# Reshaping a nanobody against a putative Se/S carrier protein

A tryptophan sits in a loop of this target, beside a glutamate and between a helix and a strand. The target is a putative Se/S carrier protein-like domain-containing protein from the Terrabacteria group, possibly just one domain of it. All structures and binding changes here are computed, not measured.

Target: MLRKKKPAFIIAFDATTQAMATDKLCAKNGLPGRLIPVPREITAGCGFAWKSAPEDKTILIEALTKEGIEWASTHILEI

Starting nanobody: DVQLQASGGGSVQAGGSLRLSCVASQNILNFDAGGWYRQVPGSQRERVALITPATIIYAGSVEGRFTISRDNAKNSIYLQMNNLKPEDSAVYYCRAHKNRWYWGQGTQVTVSS

Numbering is sequential along each chain, with no antibody scheme applied.

The tryptophan is target W71, contacted by the binder's A33, H97 and W101. Next door, target E70 meets binder Y37, R47 and R95. On the target helix, K57 pairs with binder D32, while E62, T65 and K66 face the binder's CDR2 loop. Each round alters the working design, the best binder so far, and is compared with it.

## Round 1: A33M and R95M

With A33M and R95M in place, the binder is predicted to bind far worse. In CDR1, A33 rests against target W71, and in CDR3, R95 forms a salt bridge with target E70. The variant has no reliable pose. Methionine may crowd the first site and cannot supply a charge at the second, so both substitutions are suspects. Neither is kept.

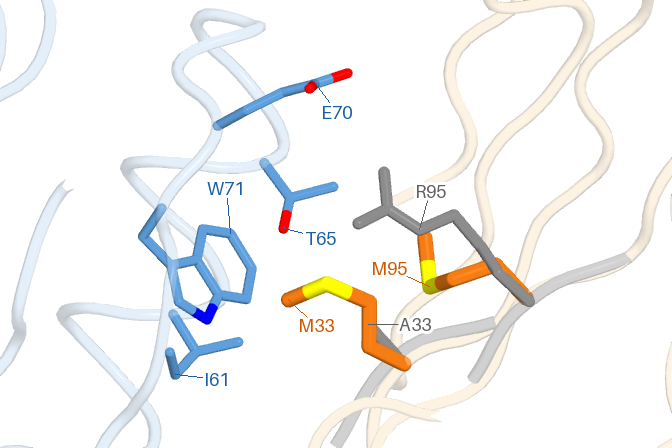
A33M and R95M laid onto the earlier pose near target I61, T65, E70 and W71, with old side chains gray, new ones orange and target residues blue. Dashes in these pictures mark polar contacts in a single prediction; the description keeps to bonds found in a majority of the models.

## Round 2: P53L and N99G

For P53L and N99G, the model expects binding to rise. In CDR2, P53 only grazes target E62, whereas L53 hydrogen-bonds to it through the backbone. Proline lacks a backbone NH, so replacing it plausibly frees a donor for the glutamate. In CDR3, G99 preserves the backbone-to-backbone bond with target T74. Binder I57 gains contact with target T65, while A54 stops packing against E62. The pair enters the working design.

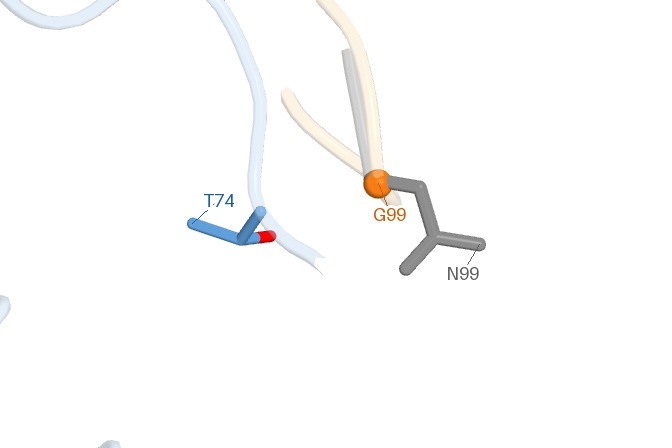
N99G beside target T74.

## Round 3: D32F and H97L

In this model, D32F and H97L appear to leave the binder far worse at binding. D32, in CDR1, loses the charge that pairs with target K57. H97, in CDR3, loses the ring that hydrogen-bonds to target W71 and lies against W71 and T74. No trustworthy pose emerges to separate the effects, and both are dropped.

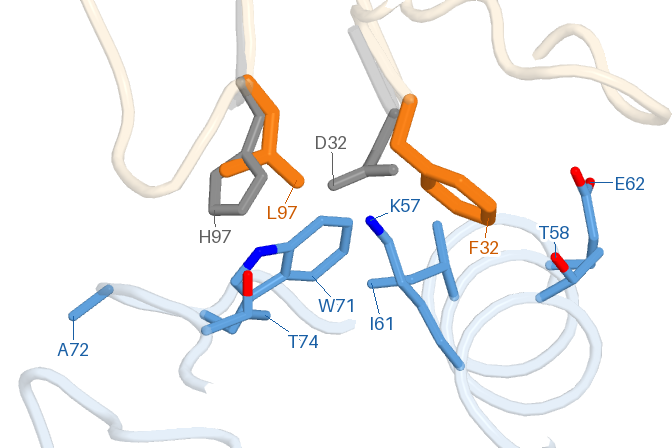
H97L and D32F laid onto the earlier pose near target K57, I61, W71 and T74.

## Round 4: D32E, H97I and W101L

The sequence containing D32E, H97I and W101L is predicted to bind much more loosely. Glutamate keeps the charge facing target K57 but reaches farther. CDR3 gives up two rings, including W101, which packs against target W71 and A72 and bonds to the W71 backbone. Lost aromatic packing is a possible cause, though the pose is too uncertain to tell. The working design stands.

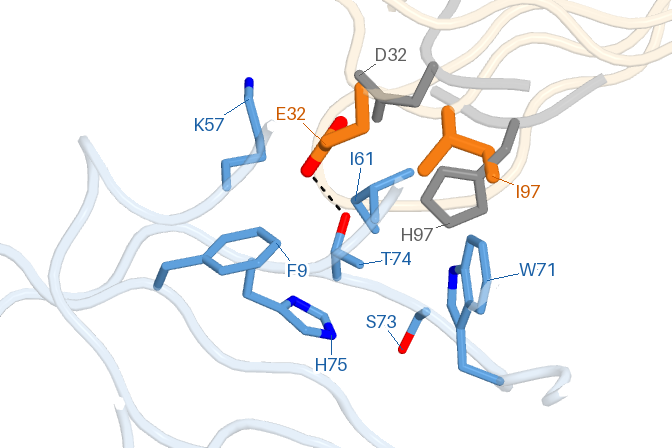
D32E and H97I near target K57, I61, W71 and T74.

## Round 5: A54Y, H97F and K98D

With A54Y, H97F and K98D, predicted binding is stronger than for the working design. In CDR2, Y54 keeps the backbone bond to target E62 and adds packing against T58 and E62. F97 gives up histidine's hydrogen bond but covers target S73 as well as W71 and T74. Binder position 98 makes no lasting contact either way. Broader ring packing probably helps, though no substitution is isolated. All three are carried forward.

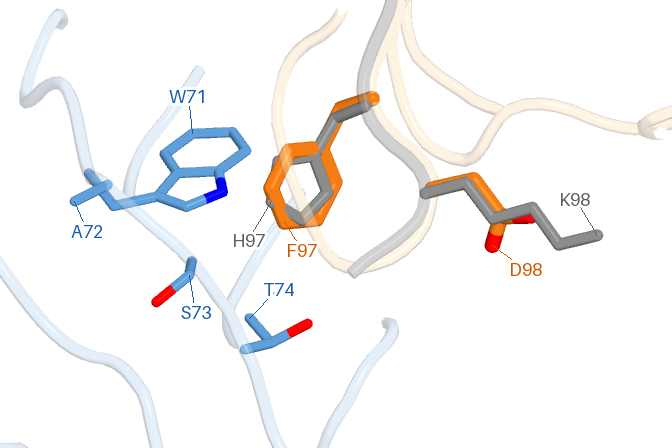
H97F and K98D near target W71, A72, S73 and T74.

## Round 6: L50I, T55S and G99S

Once L50I, T55S and G99S are in place, modelled binding is far worse. In CDR2, I50 packs against target T65, which L50 only brushes, while S99 retains the bond to target T74. S55 still hydrogen-bonds to target E62 but loses threonine's backbone bond to it and the packing on T65 and K66, suggesting that the missing methyl matters. Binder R95 also replaces R47 in the salt bridge to target E70. The set is discarded.

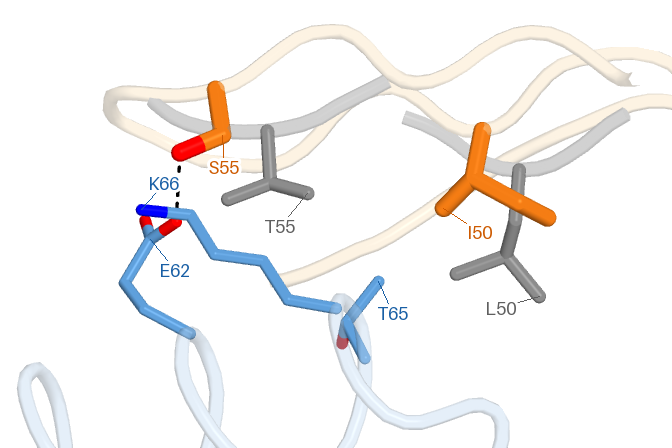
T55S and L50I near target E62, T65 and K66.

## Round 7: Y54H and F97Y

For Y54H and F97Y, the model expects binding to fall sharply. Histidine offers a smaller, more polar ring to target T58 and E62, and tyrosine adds a hydroxyl to the ring lying on target W71, S73 and T74. Without a dependable pose, the contacts cannot explain why such modest changes cost so much. Neither is adopted.

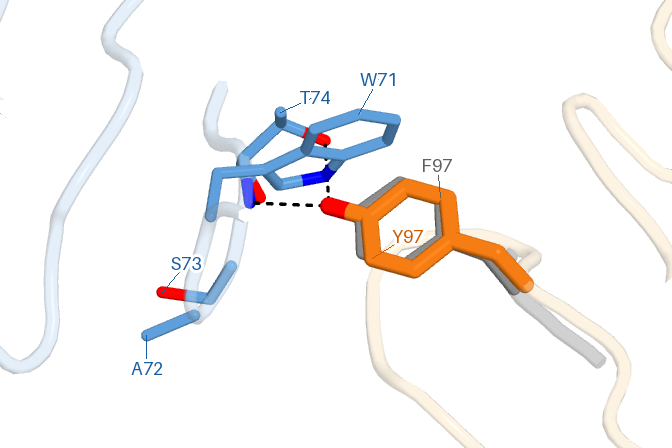
F97Y near target W71, A72, S73 and T74.

## Round 8: D32G

In this model, D32G appears to make the binder much poorer at binding. The aspartate forms a salt bridge with target K57 and touches I61. Glycine can do neither and may loosen CDR1, and the variant finds no convincing pose. Because this substitution comes alone, it points directly to the value of D32, which stays.

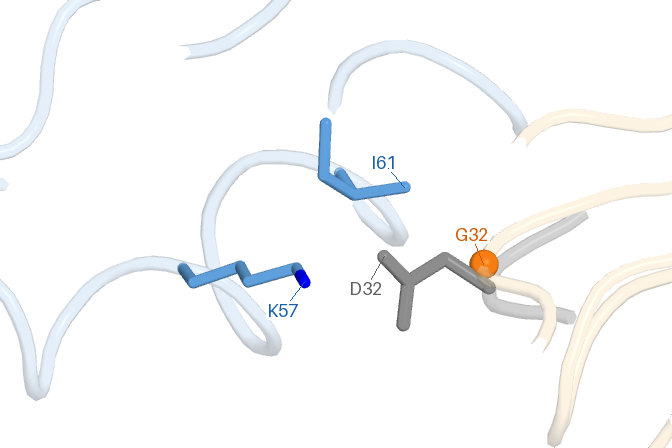
D32G near target K57 and I61.

## Round 9: G34M

The sequence containing G34M is predicted to bind more tightly. Neither residue at this CDR1 position holds a steady target contact. However, framework R47 regains its packing and hydrogen bond to the backbone of target G68. Methionine may steady the nanobody from within, an indirect effect that the contacts cannot confirm. G34M joins the working design.

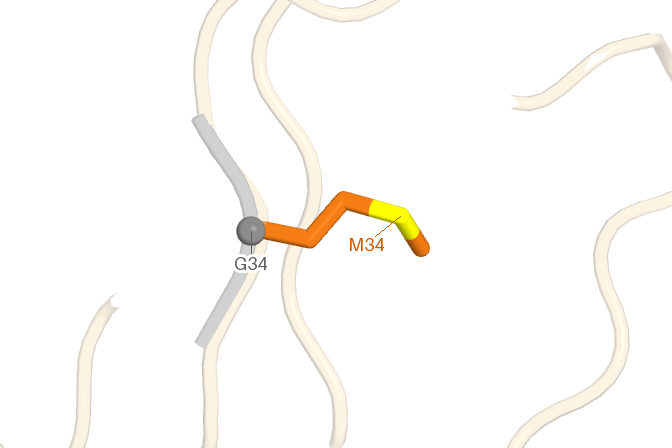
G34M, with no target residue close enough to be drawn.

## Round 10: L53P, I57F and F97V

With L53P, I57F and F97V, predicted binding is far weaker than for the working design. Proline removes the backbone donor facing target E62, phenylalanine adds bulk by target T65, and valine takes the ring off target W71. No credible pose results. The starting binder does dock with P53, so proline alone may not be the explanation. All three are rejected.

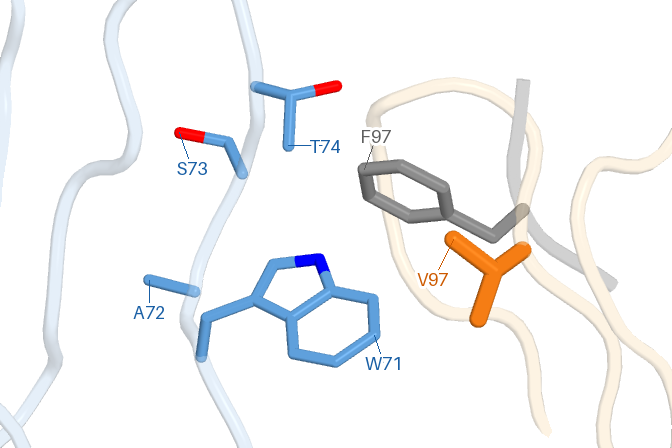
F97V near target W71, A72, S73 and T74.

## Round 11: L53K

With L53K in place, the binder is expected to bind about as well. Lysine makes the same backbone bond to target E62 as leucine and forms no salt bridge with it. This position seems to contribute mainly through its backbone. L53 remains.

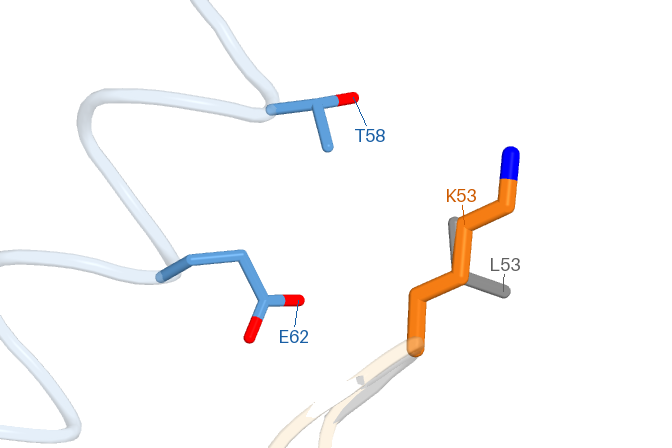
L53K near target T58 and E62.

## Round 12: T52S

For T52S, the model expects binding to hold. Serine preserves this CDR2 position's hydrogen bond to target E62 and its packing on T65, while binder A33 settles against target W71. The methyl appears dispensable here, but removing it brings no advantage, so T52 stays.

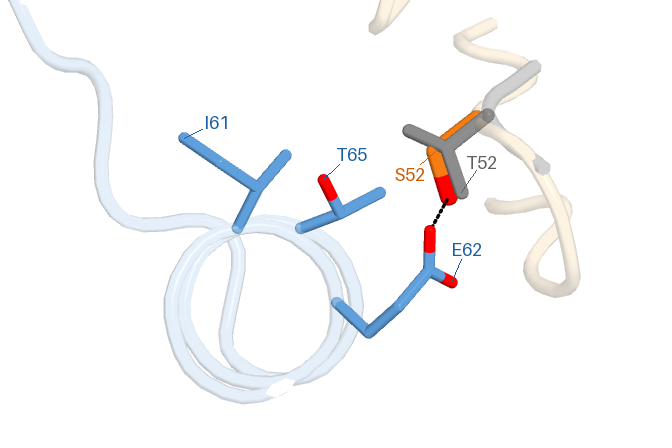
T52S near target I61, E62 and T65.

## Round 13: T52Y

In this model, T52Y appears to weaken binding greatly. Tyrosine packs against target I61, E62 and T65 but loses the hydrogen bond to E62. Binder R47 lets go of target G68, and D32 stops packing on K57, although binder I57 and R95 pick up contacts. The large ring probably shifts the interface where a small hydroxyl side chain fits. It is set aside.

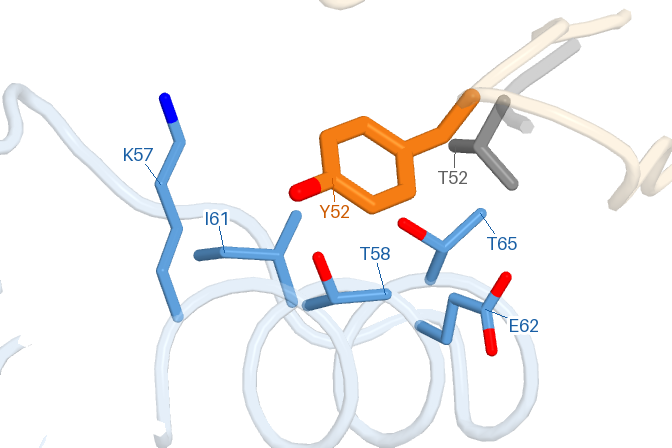
T52Y near target K57, T58, I61, E62 and T65.

## Round 14: Y54F and D98L

The sequence containing Y54F and D98L is predicted to bind about as tightly. F54 reproduces tyrosine's contacts with target T58 and E62, so the hydroxyl seems unnecessary. Binder position 98 still has no steady partner. Binder A33 and R95 pick up target W71 and E70, respectively, without evident benefit. The working design is unchanged.

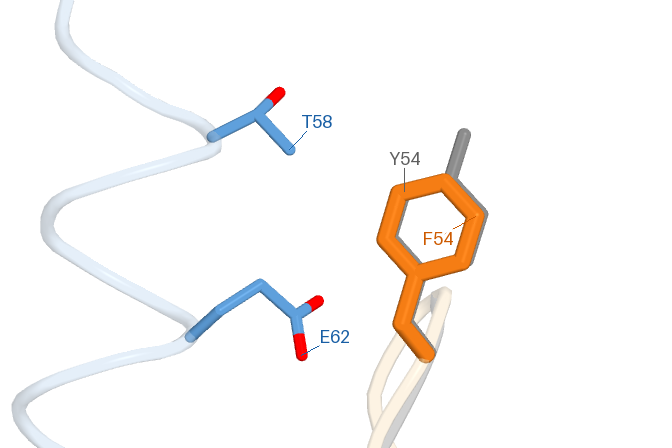
Y54F near target T58 and E62.

## Round 15: A33D, I57R and W101F

With A33D, I57R and W101F, predicted binding is much weaker than for the working design. The first two put charges beside target W71 and T65 in place of nonpolar side chains. W101F removes the indole NH, the likely donor to the target W71 backbone. The pose is unreliable, leaving the cause open, and none is retained.

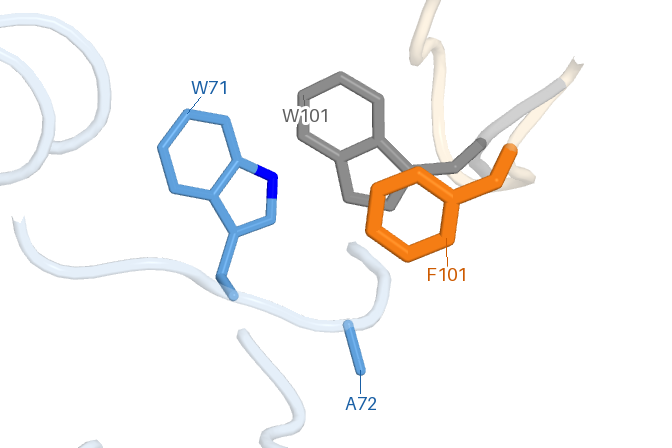
W101F laid onto the earlier pose near target W71 and A72.

## Round 16: L53I, T55N and F97S

With L53I, T55N and F97S in place, the binder is expected to bind worse. I53 keeps its backbone bond to target E62. N55 retains a hydrogen bond to E62 but loses the backbone bond and the packing on target T65 and K66. S97 makes no lasting contact, and binder Y37 and R47 lose their bonds to target E70. Thinner packing at 55 and 97 is a likely contributor. The set is not kept.

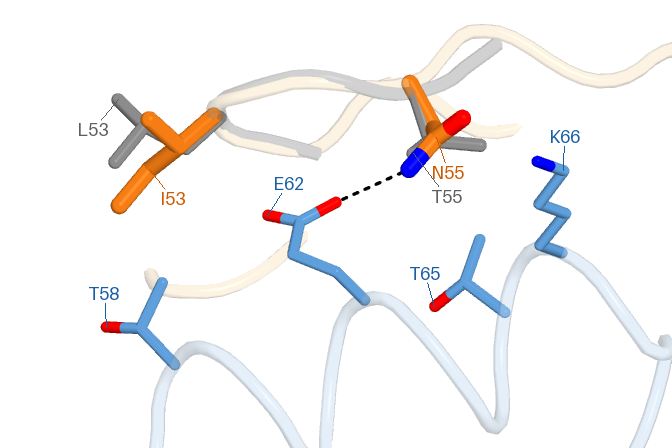
T55N and L53I near target T58, E62, T65 and K66.

## The resulting design

The best design overall comes from round 9 and carries G34M, P53L, A54Y, H97F, K98D and N99G. It is predicted to bind far better than the starting nanobody, with a confidently modelled interface.

Final nanobody: DVQLQASGGGSVQAGGSLRLSCVASQNILNFDAMGWYRQVPGSQRERVALITLYTIIYAGSVEGRFTISRDNAKNSIYLQMNNLKPEDSAVYYCRAFDGRWYWGQGTQVTVSS

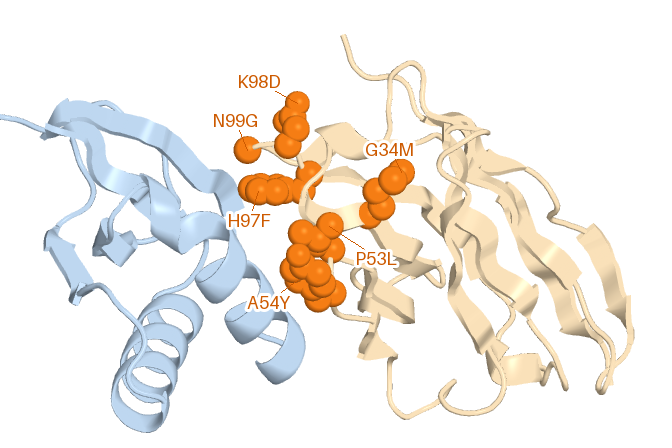
The final complex, with the target pale blue, the binder pale orange and side chains that differ from the start as orange spheres.

## What this target wants

Along the target helix, the predictions favor binder D32 opposite K57 and a cluster of CDR2 hydrogen bonds around E62. That means threonine or serine at 52, a backbone NH at 53, tyrosine or phenylalanine at 54, and threonine at 55, with I57 resting on target T65.

Around target W71, they favor the rings of binder F97 and W101, with G99 bonding to the T74 backbone. Framework Y37 and R47 hold target E70, and M34 helps without steady contact. Binder position 98 appears permissive.

The clearest things to avoid are glycine at binder position 32 and a bulky ring at 52. Replacing T55, F97 or W101, or putting bulk or charge at 33 or 57, also looks unfavorable, though those predictions come only from combined substitutions.